The starting design was a 94-residue minibinder that lay against its target, a PTS EIIA type-2 domain-containing protein from Lactobacillales, mainly through its fourth helix.

Target sequence: MEIFVNDAANNVKSYQEAIQLSGGKLVEAGMIDPQYIDACIDREADFPTGLLLANGEGIAMPHGNSDLVKKDSLSVVRAKNPIEFGRMEDKDQKVNCSLIFNLALASGQQHLSILRKLIGLFQDEAFVKTCQTASKEEVQSFIANQLAE

Starting binder: SKAIEAQRNLYKYLRRKKAFKVLTENPKLKEVAEKVQKFKSSYTPEIPDEEFLNALDNLKKLIRKKLSDPKEQKKFIEKAENIFDQFYTLMYLQ

Co-folded model of the target and the binder:
């Protein structure tokens, strides 16, 4: 699975912009159909992905239709200025997300295994801290190794 | 563990109400919405992924049976997929 890590510029403020940035990296790499970005944004409005973790950290996991995905990939955006996403449990609540994991999977049946691994990793404070603080290249390798287990 | 499980059960309940509202935007899907509501109330994280996927597949078949317009079928099949994806995610979020 191809993994991309990028930092959001300070002018990236909305969840739409975060999804455009993370999805744009996947389009550039040939991983997704450009319509996947719009599908993620449309889905987020009604089915938000913002996760509020027990330690107060926020993570979003936007994703769209698997039929718009060419190759399995993950685009991670790091936001020092957290970006507001709707809360998965209640879209009328908000979560300030410092990490955005745009997950693009071509196979619907492998989704649950990878999704379950990621959800477990999000609850590991050492994993989240490493994603926030290590170099982009280190984070790419680190996530790849964690998901391969 | 009891506090985490109680919180997850509350979130499952709130999500059942939202899923019902979303699906019943088309009145022909009332039976579909009722099945989603019933399924989410009885499901636990210990149920195998295959059973979860089979439940979703059966729901998609029911949507195709209740709706004749392919655009409406696609629209509500995607809503059902989104509902199940969120439910799956929240079952594993502690």
């Amino acid at each position: 699975m191809e993994i991309f890590v990028n930092d959001a510029a300070n002018n990236v403020k909305s969840y739409q912009e975060a999804i455009q940035l993370s999805g744009g990296k996947l389009v550039e790499a040939g991983m997704i159909d450009p319509q996947y970005i719009d599908a993620c944004i449309d889905r987020e409005a009604d089915f938000p992905t913002g996760l509020l973790l027990a330690n107060g950290e926020g993570i979003a996991m936007p994703h769209g239709n698997s039929d718009l995905v060419k190759k399995d990939s993950l685009s991670v955006v790091r936001a020092k200025n957290p970006i507001e996403f709707g809360r998965m449990e209640d879209k009328d609540q908000k979560v300030n997300c410092s990490l955005i994991f745009n997950l693009a999977l071509a196979s619907g049946q492998q989704h649950l295994s990878i999704l379950r691994k990621l959800i477990g990793l999000f609850q590991d404070e050492a994993f989240v801290k490493t994603c926030q603080t290590a170099s982009k290249e280190e984070v790419q390798s680190f996530i790849a190794n964690q998901l391969a287990e | 563990s009891k506090a985490i499980e109680a919180q997850r059960n509350l979130y499952k309940y709130l999500r059942r109400k939202k899923a019902f509202k979303v699906l019943t935007e088309n009145p022909k899907l009332k039976e579909v919405a009722e099945k989603v509501q019933k399924f989410k109330s009885s499901y636990t994280p210990e149920i195998p992924d295959e059973e979860f996927l089979n439940a979703l597949d059966n729901l998609k078949k029911l949507i195709r049976k209740k709706l004749s317009d392919p655009k409406e079928q696609k629209k509500f099949i995607e809503k059902a997929e989104n509902i199940f994806d969120q439910f799956y995610t929240l079952m594993y979020l502690q």

Helix 4 ran from the target's R43, F47 and H63 toward its I119 and Q123, while helix 3 met the target's L112 and R116. All structures and binding effects here were computed with a model, not measured. Each candidate made one or more swaps in the binder and was compared with the parent sequence, the best design up to that point.

The first candidate was I83L, at a helix 4 isoleucine resting on the target's F47. Predicted binding was essentially unchanged. Leucine met the same ring, which apparently accepted either hydrophobic shape.

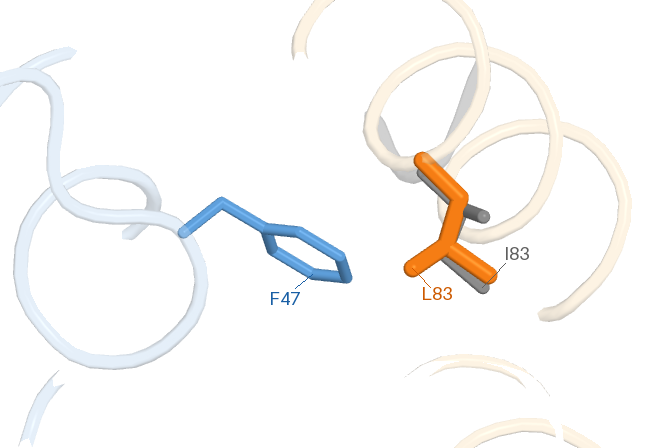
I83L beside the target's F47, with the old side chain gray, the new one orange and the target's residues blue. The close-ups each come from a single predicted structure, whose polar contacts are dashed; the text follows the consensus of the predictions, so the two can differ.

D57E lengthened a helix 3 aspartate that had no consistent contact with the target. The prediction stayed level. Glutamate kept the charge and found no partner either.

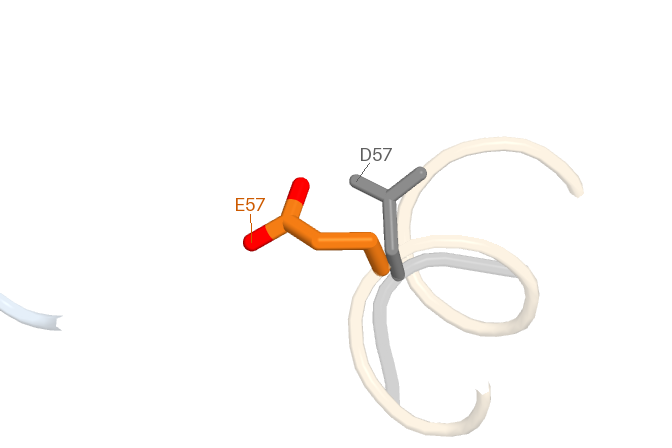
D57E, with no target residue near enough to draw.

Y11K replaced a helix 1 tyrosine that lacked a regular partner on the target. Predicted binding held steady, probably because lysine also stayed out of the interface.

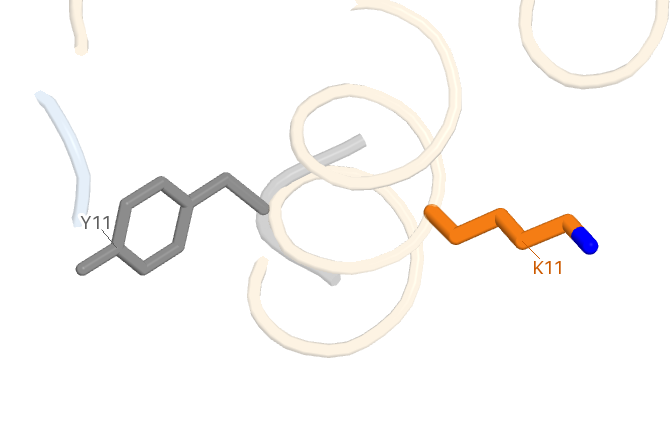
Y11K, with the old binder overlaid on the new pose and no target residue in range.

Next came Y11N+D49Y+L53A+N82T. On helix 3, D49 and L53 touched the target's L112, and D49 formed a salt bridge with its R116. On helix 4, N82 lay against the target's F47 and hydrogen-bonded to its R43. Predicted binding was far weaker. T82 preserved its contacts, but A53 hardly reached the target, and Y49 traded the salt bridge for packing around target residues L112, S113 and R116. The altered helix 3 contacts may explain the drop, though no swap was isolated.

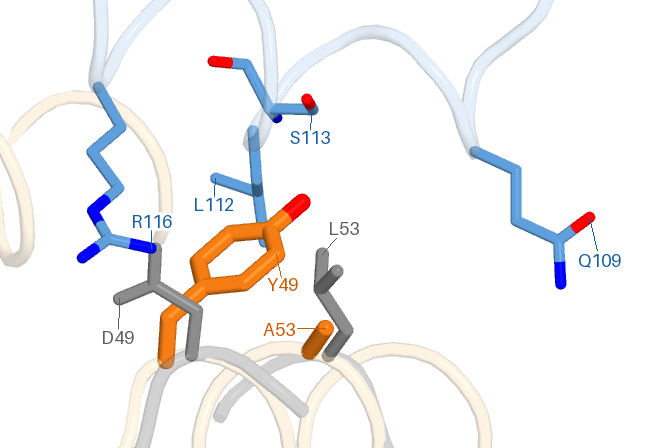
D49Y+L53A near the target's Q109, L112, S113 and R116, with the old binder overlaid on the new pose.

Y11E+I83M+D85Q+Q94L revisited positions 11 and 83 and also changed D85, hydrogen-bonded from helix 4 to the target's H63, and the terminal Q94, which met the target's Q123. The set was predicted to destabilize the complex. M83 and Q85 retained their partners, while L94 lost its hold. Either that loss or the missing charge at 85 could have mattered.

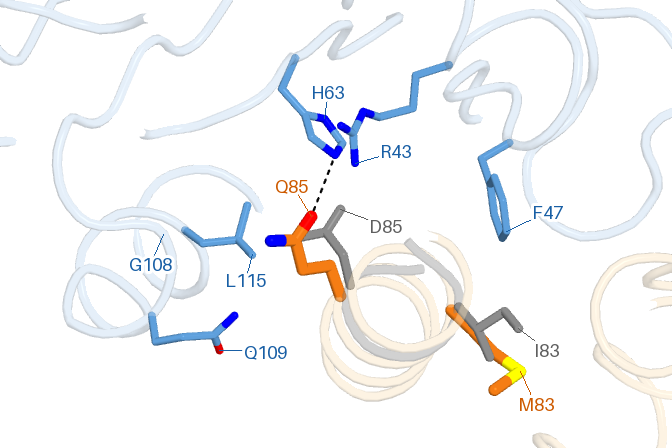
D85Q+I83M among target residues including R43, F47 and H63.

K21E+P48S+Y92H+Q94N combined two swaps outside the interface with two near the binder's end, where Y92 lay against the target's R116 and I119. There was little change in predicted binding. H92 kept only the target's I119, and N94 kept a backbone hydrogen bond to its Q123, suggesting that the tyrosine was dispensable.

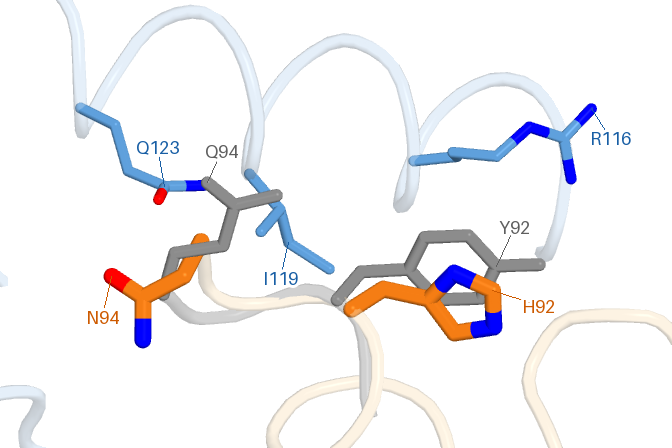
Y92H+Q94N beside the target's R116, I119 and Q123.

D49G+E78D+I83V+Q86A shortened four interface residues. Besides D49 and I83, these were E78, hydrogen-bonded to the target's N65, and Q86, which sat against the target's F47 and M88 and bonded to the backbone of its P48. Predicted binding weakened sharply. The model could not place this binder reliably, so no particular contact could be blamed.

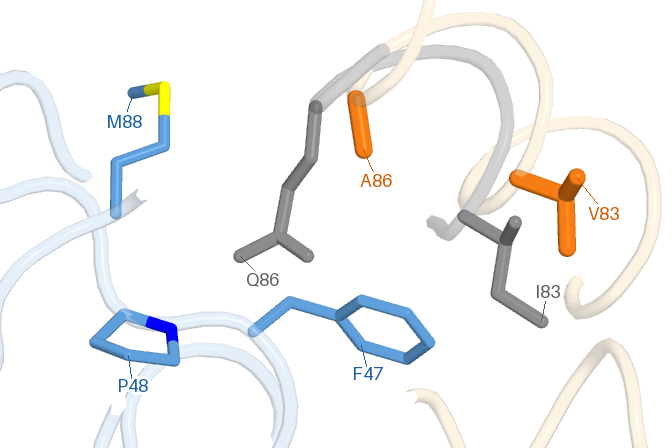
Q86A+I83V with the target's F47, P48 and M88.

In R15M+P48S+E78K+Y92L, the binder's R15 (helix 1) and P48 (a loop) had no lasting target contacts, while E78 met the target's N65 and Y92 its R116 and I119. This candidate was predicted to stabilize the complex greatly and became the parent sequence. K78 kept the hydrogen bond, L92 added the target's L115, and M15 and L14 settled against its E89. Binder Q86 also gained a bond to the backbone of the target's M88. Leucine may have fitted the hydrophobic patch better, and helix 1 may have added support, but the credit belongs to the group.

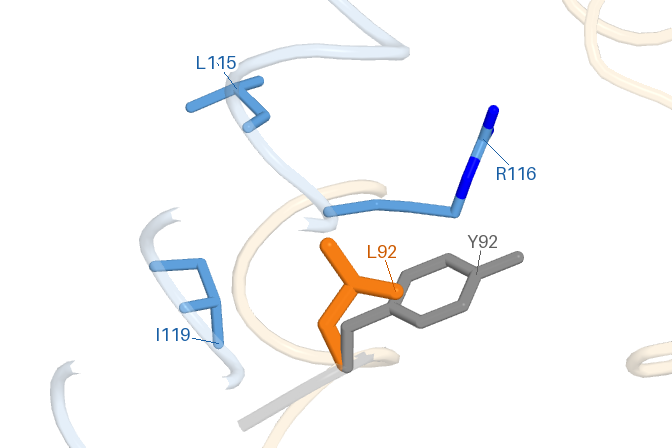
Y92L with the target's L115, R116 and I119.

E31S changed a helix 2 glutamate away from the interface. Predicted binding was weaker. Serine made no contact either, but helix 1 lost its packing on the target's E89, and Q86 lost its new backbone bond. Any effect was presumably indirect.

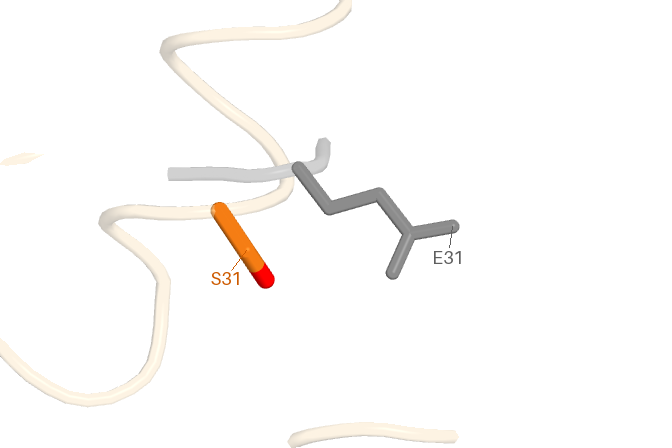
E31S, with no target residue close enough to show.

K40I replaced another helix 2 residue with no target partner. Predicted binding was stronger, and the swap joined the parent sequence. The contacts did not explain why: isoleucine stayed clear of the target, and some packing elsewhere disappeared, including that of binder residues M15 and I83.

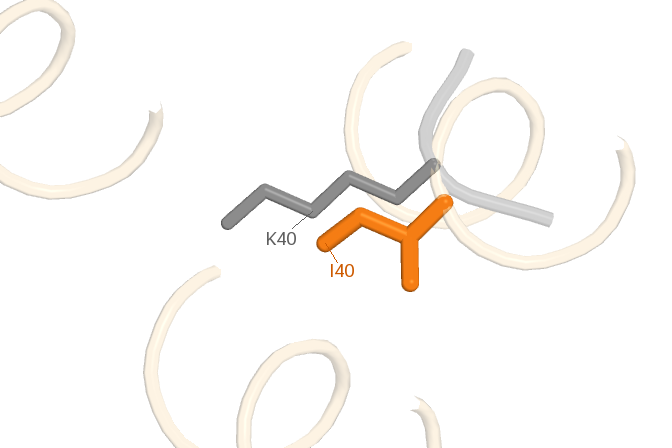
K40I, with no target residue within drawing range.

L14A+K79E+Y88H+Q94N altered residues touching the target's E89, F47, L112 and Q123, respectively. Y88, on helix 4, also met the target's L115 and hydrogen-bonded to its R116. The swaps were predicted to destabilize the complex. H88 held only the target's L112, while the others kept their partners. That loss may have contributed, though it could not be separated from the smaller side chain at 14 or the reversed charge at 79.

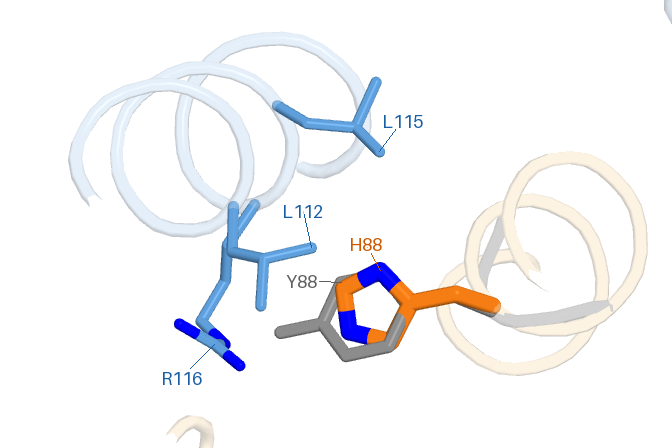
Y88H near the target's L112, L115 and R116.

Y11Q+F52Y+D85Y+L92F followed. In the current parent sequence, Y11 touched the target's E89, F52 grazed its L112, and L92 lay on its R116 and I119. D85 formed a salt bridge with the target's R43 and hydrogen bonds with its H63 and H111. Predicted binding came out weaker. Y85 exchanged those bonds for packing on the target's H63 and L115. Since the other positions kept their contacts, putting a neutral ring in this polar site was the likeliest cause.

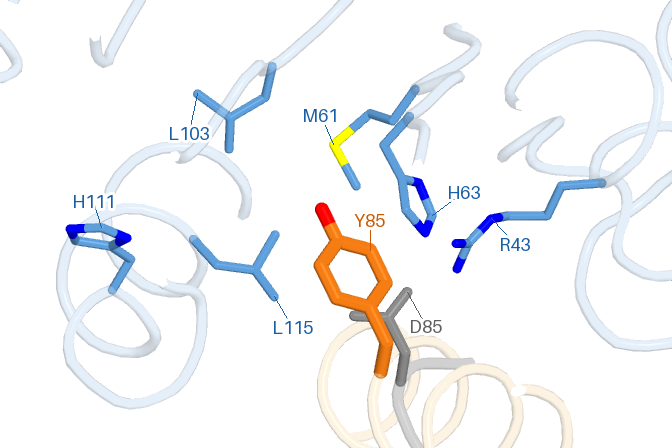
D85Y among target residues including R43, H63, H111 and L115.

L14I+N82M+D85N+L90V changed the same aspartate, along with N82 beside the target's R43 and F47, and L14 and L90 beside its E89. The predicted complex was far less stable. N85 bonded only to the target's H63, and binder Q86 lost its hold on the target's F47 and P48. Asparagine is close to aspartate in shape but uncharged, which suggests that charge mattered at 85, although the other swaps may have added to the loss.

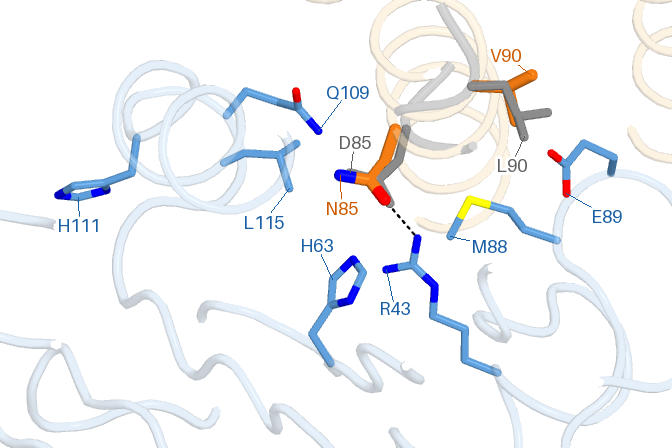
D85N+L90V with target residues including R43, H63, M88, E89 and H111.

K79I replaced a helix 4 lysine lying against the target's F47. It made no appreciable difference to predicted binding. Isoleucine touched the same ring, so the contact probably relied on lysine's carbon chain more than its charge.

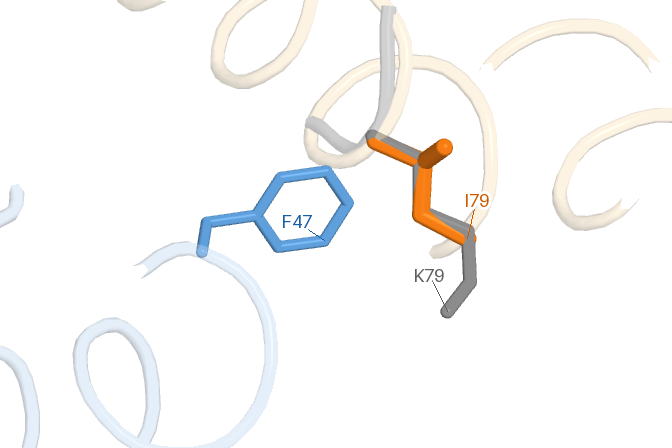
K79I beside the target's F47.

D57E+K78E+N82F+Y88S joined the noncontacting position 57 with K78 at the target's N65, N82 at its R43 and F47, and Y88 at its L112, L115 and R116. Predicted binding remained about the same. E78 and S88 only brushed the target, but F82 kept its partners, and binder residues F52 and T89 gained packing on the target's L112 and L115, respectively. These may have compensated for the missing tyrosine.

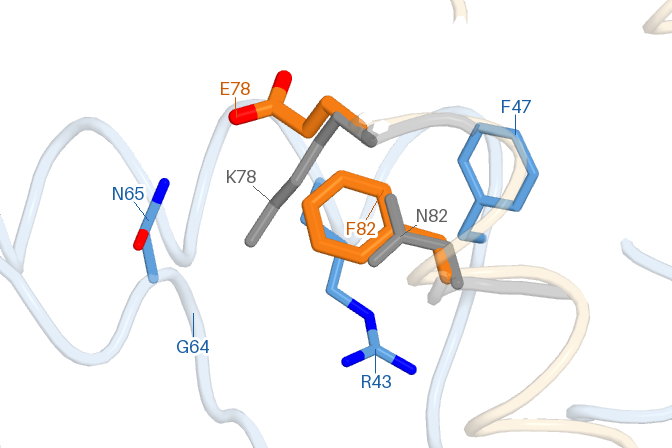
N82F+K78E near the target's R43, F47, G64 and N65.

N82F+D85L+Q86W+Y88V made the middle of helix 4 more hydrophobic, replacing residues that included D85 in its polar site and Q86, bonded to the target's backbone at P48 and M88. This was predicted to destabilize the complex severely. W86 still made backbone bonds and packed broadly, but L85 lost the aspartate's polar contacts, and V88 reached only the target's L112. Because F82 and a small residue at 88 had been tolerated together, the swaps at 85 and 86 were the likelier causes.

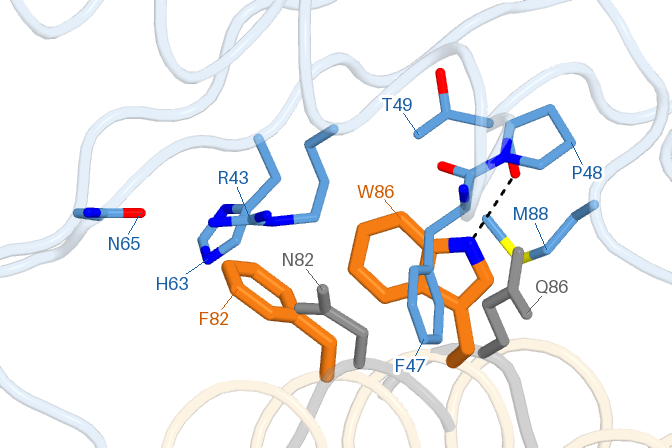
Q86W+N82F among target residues including F47, P48, H63 and M88.

Y11K+D49E+N82D+Y88T changed Y11 at the target's E89, N82 at its R43 and F47, and D49 and Y88, both bonded to its R116. Predicted binding weakened. D82 gained a salt bridge with the target's R43, but binder K78 now sat near that like charge, and K11 scarcely reached the target. Neither E49 nor T88 bonded to the target's R116, so the losses plausibly outweighed the new bridge.

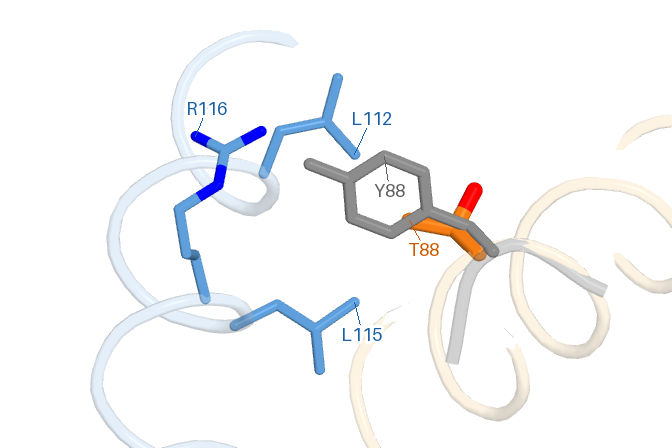
Y88T with the target's L112, L115 and R116.

The best design overall carried R15M+K40I+P48S+E78K+Y92L. Its interface was confidently modelled, and its predicted binding was far stronger than that of the starting design.

Final binder: SKAIEAQRNLYKYLMRKKAFKVLTENPKLKEVAEKVQKFISSYTPEISDEEFLNALDNLKKLIRKKLSDPKEQKKFIKKAENIFDQFYTLMLLQ

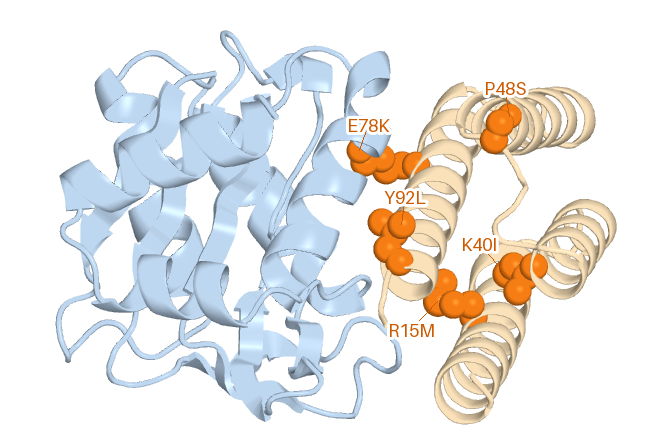
The final complex, with the target pale blue, the binder pale orange and side chains that differ from the start as orange spheres.

For this target, the predictions favor a binder whose fourth helix combines a polar center with hydrophobic packing. They favor aspartate at 85, facing the target's R43, H63 and H111, and glutamine at 86, reaching the target's backbone. On helix 3 they favor aspartate at 49, paired with the target's R116. Every candidate that changed one of these had weaker predicted binding, although each carried other swaps too.

Around that center, leucine at 92 suited the surface by the target's I119 as part of the most favorable set of swaps. Binder residues L53, T89 and L90 covered other hydrophobic target side chains, and Y11 and L14 rested on the target's E89. Tyrosine is the safer choice at 88, though one combination did without it. Positions 79 and 83 tolerated other aliphatic side chains beside the target's F47, and isoleucine at 40 helped for no evident reason. The predictions argue against neutralizing 85, giving up the salt bridge at 49, or shrinking several interface side chains at once.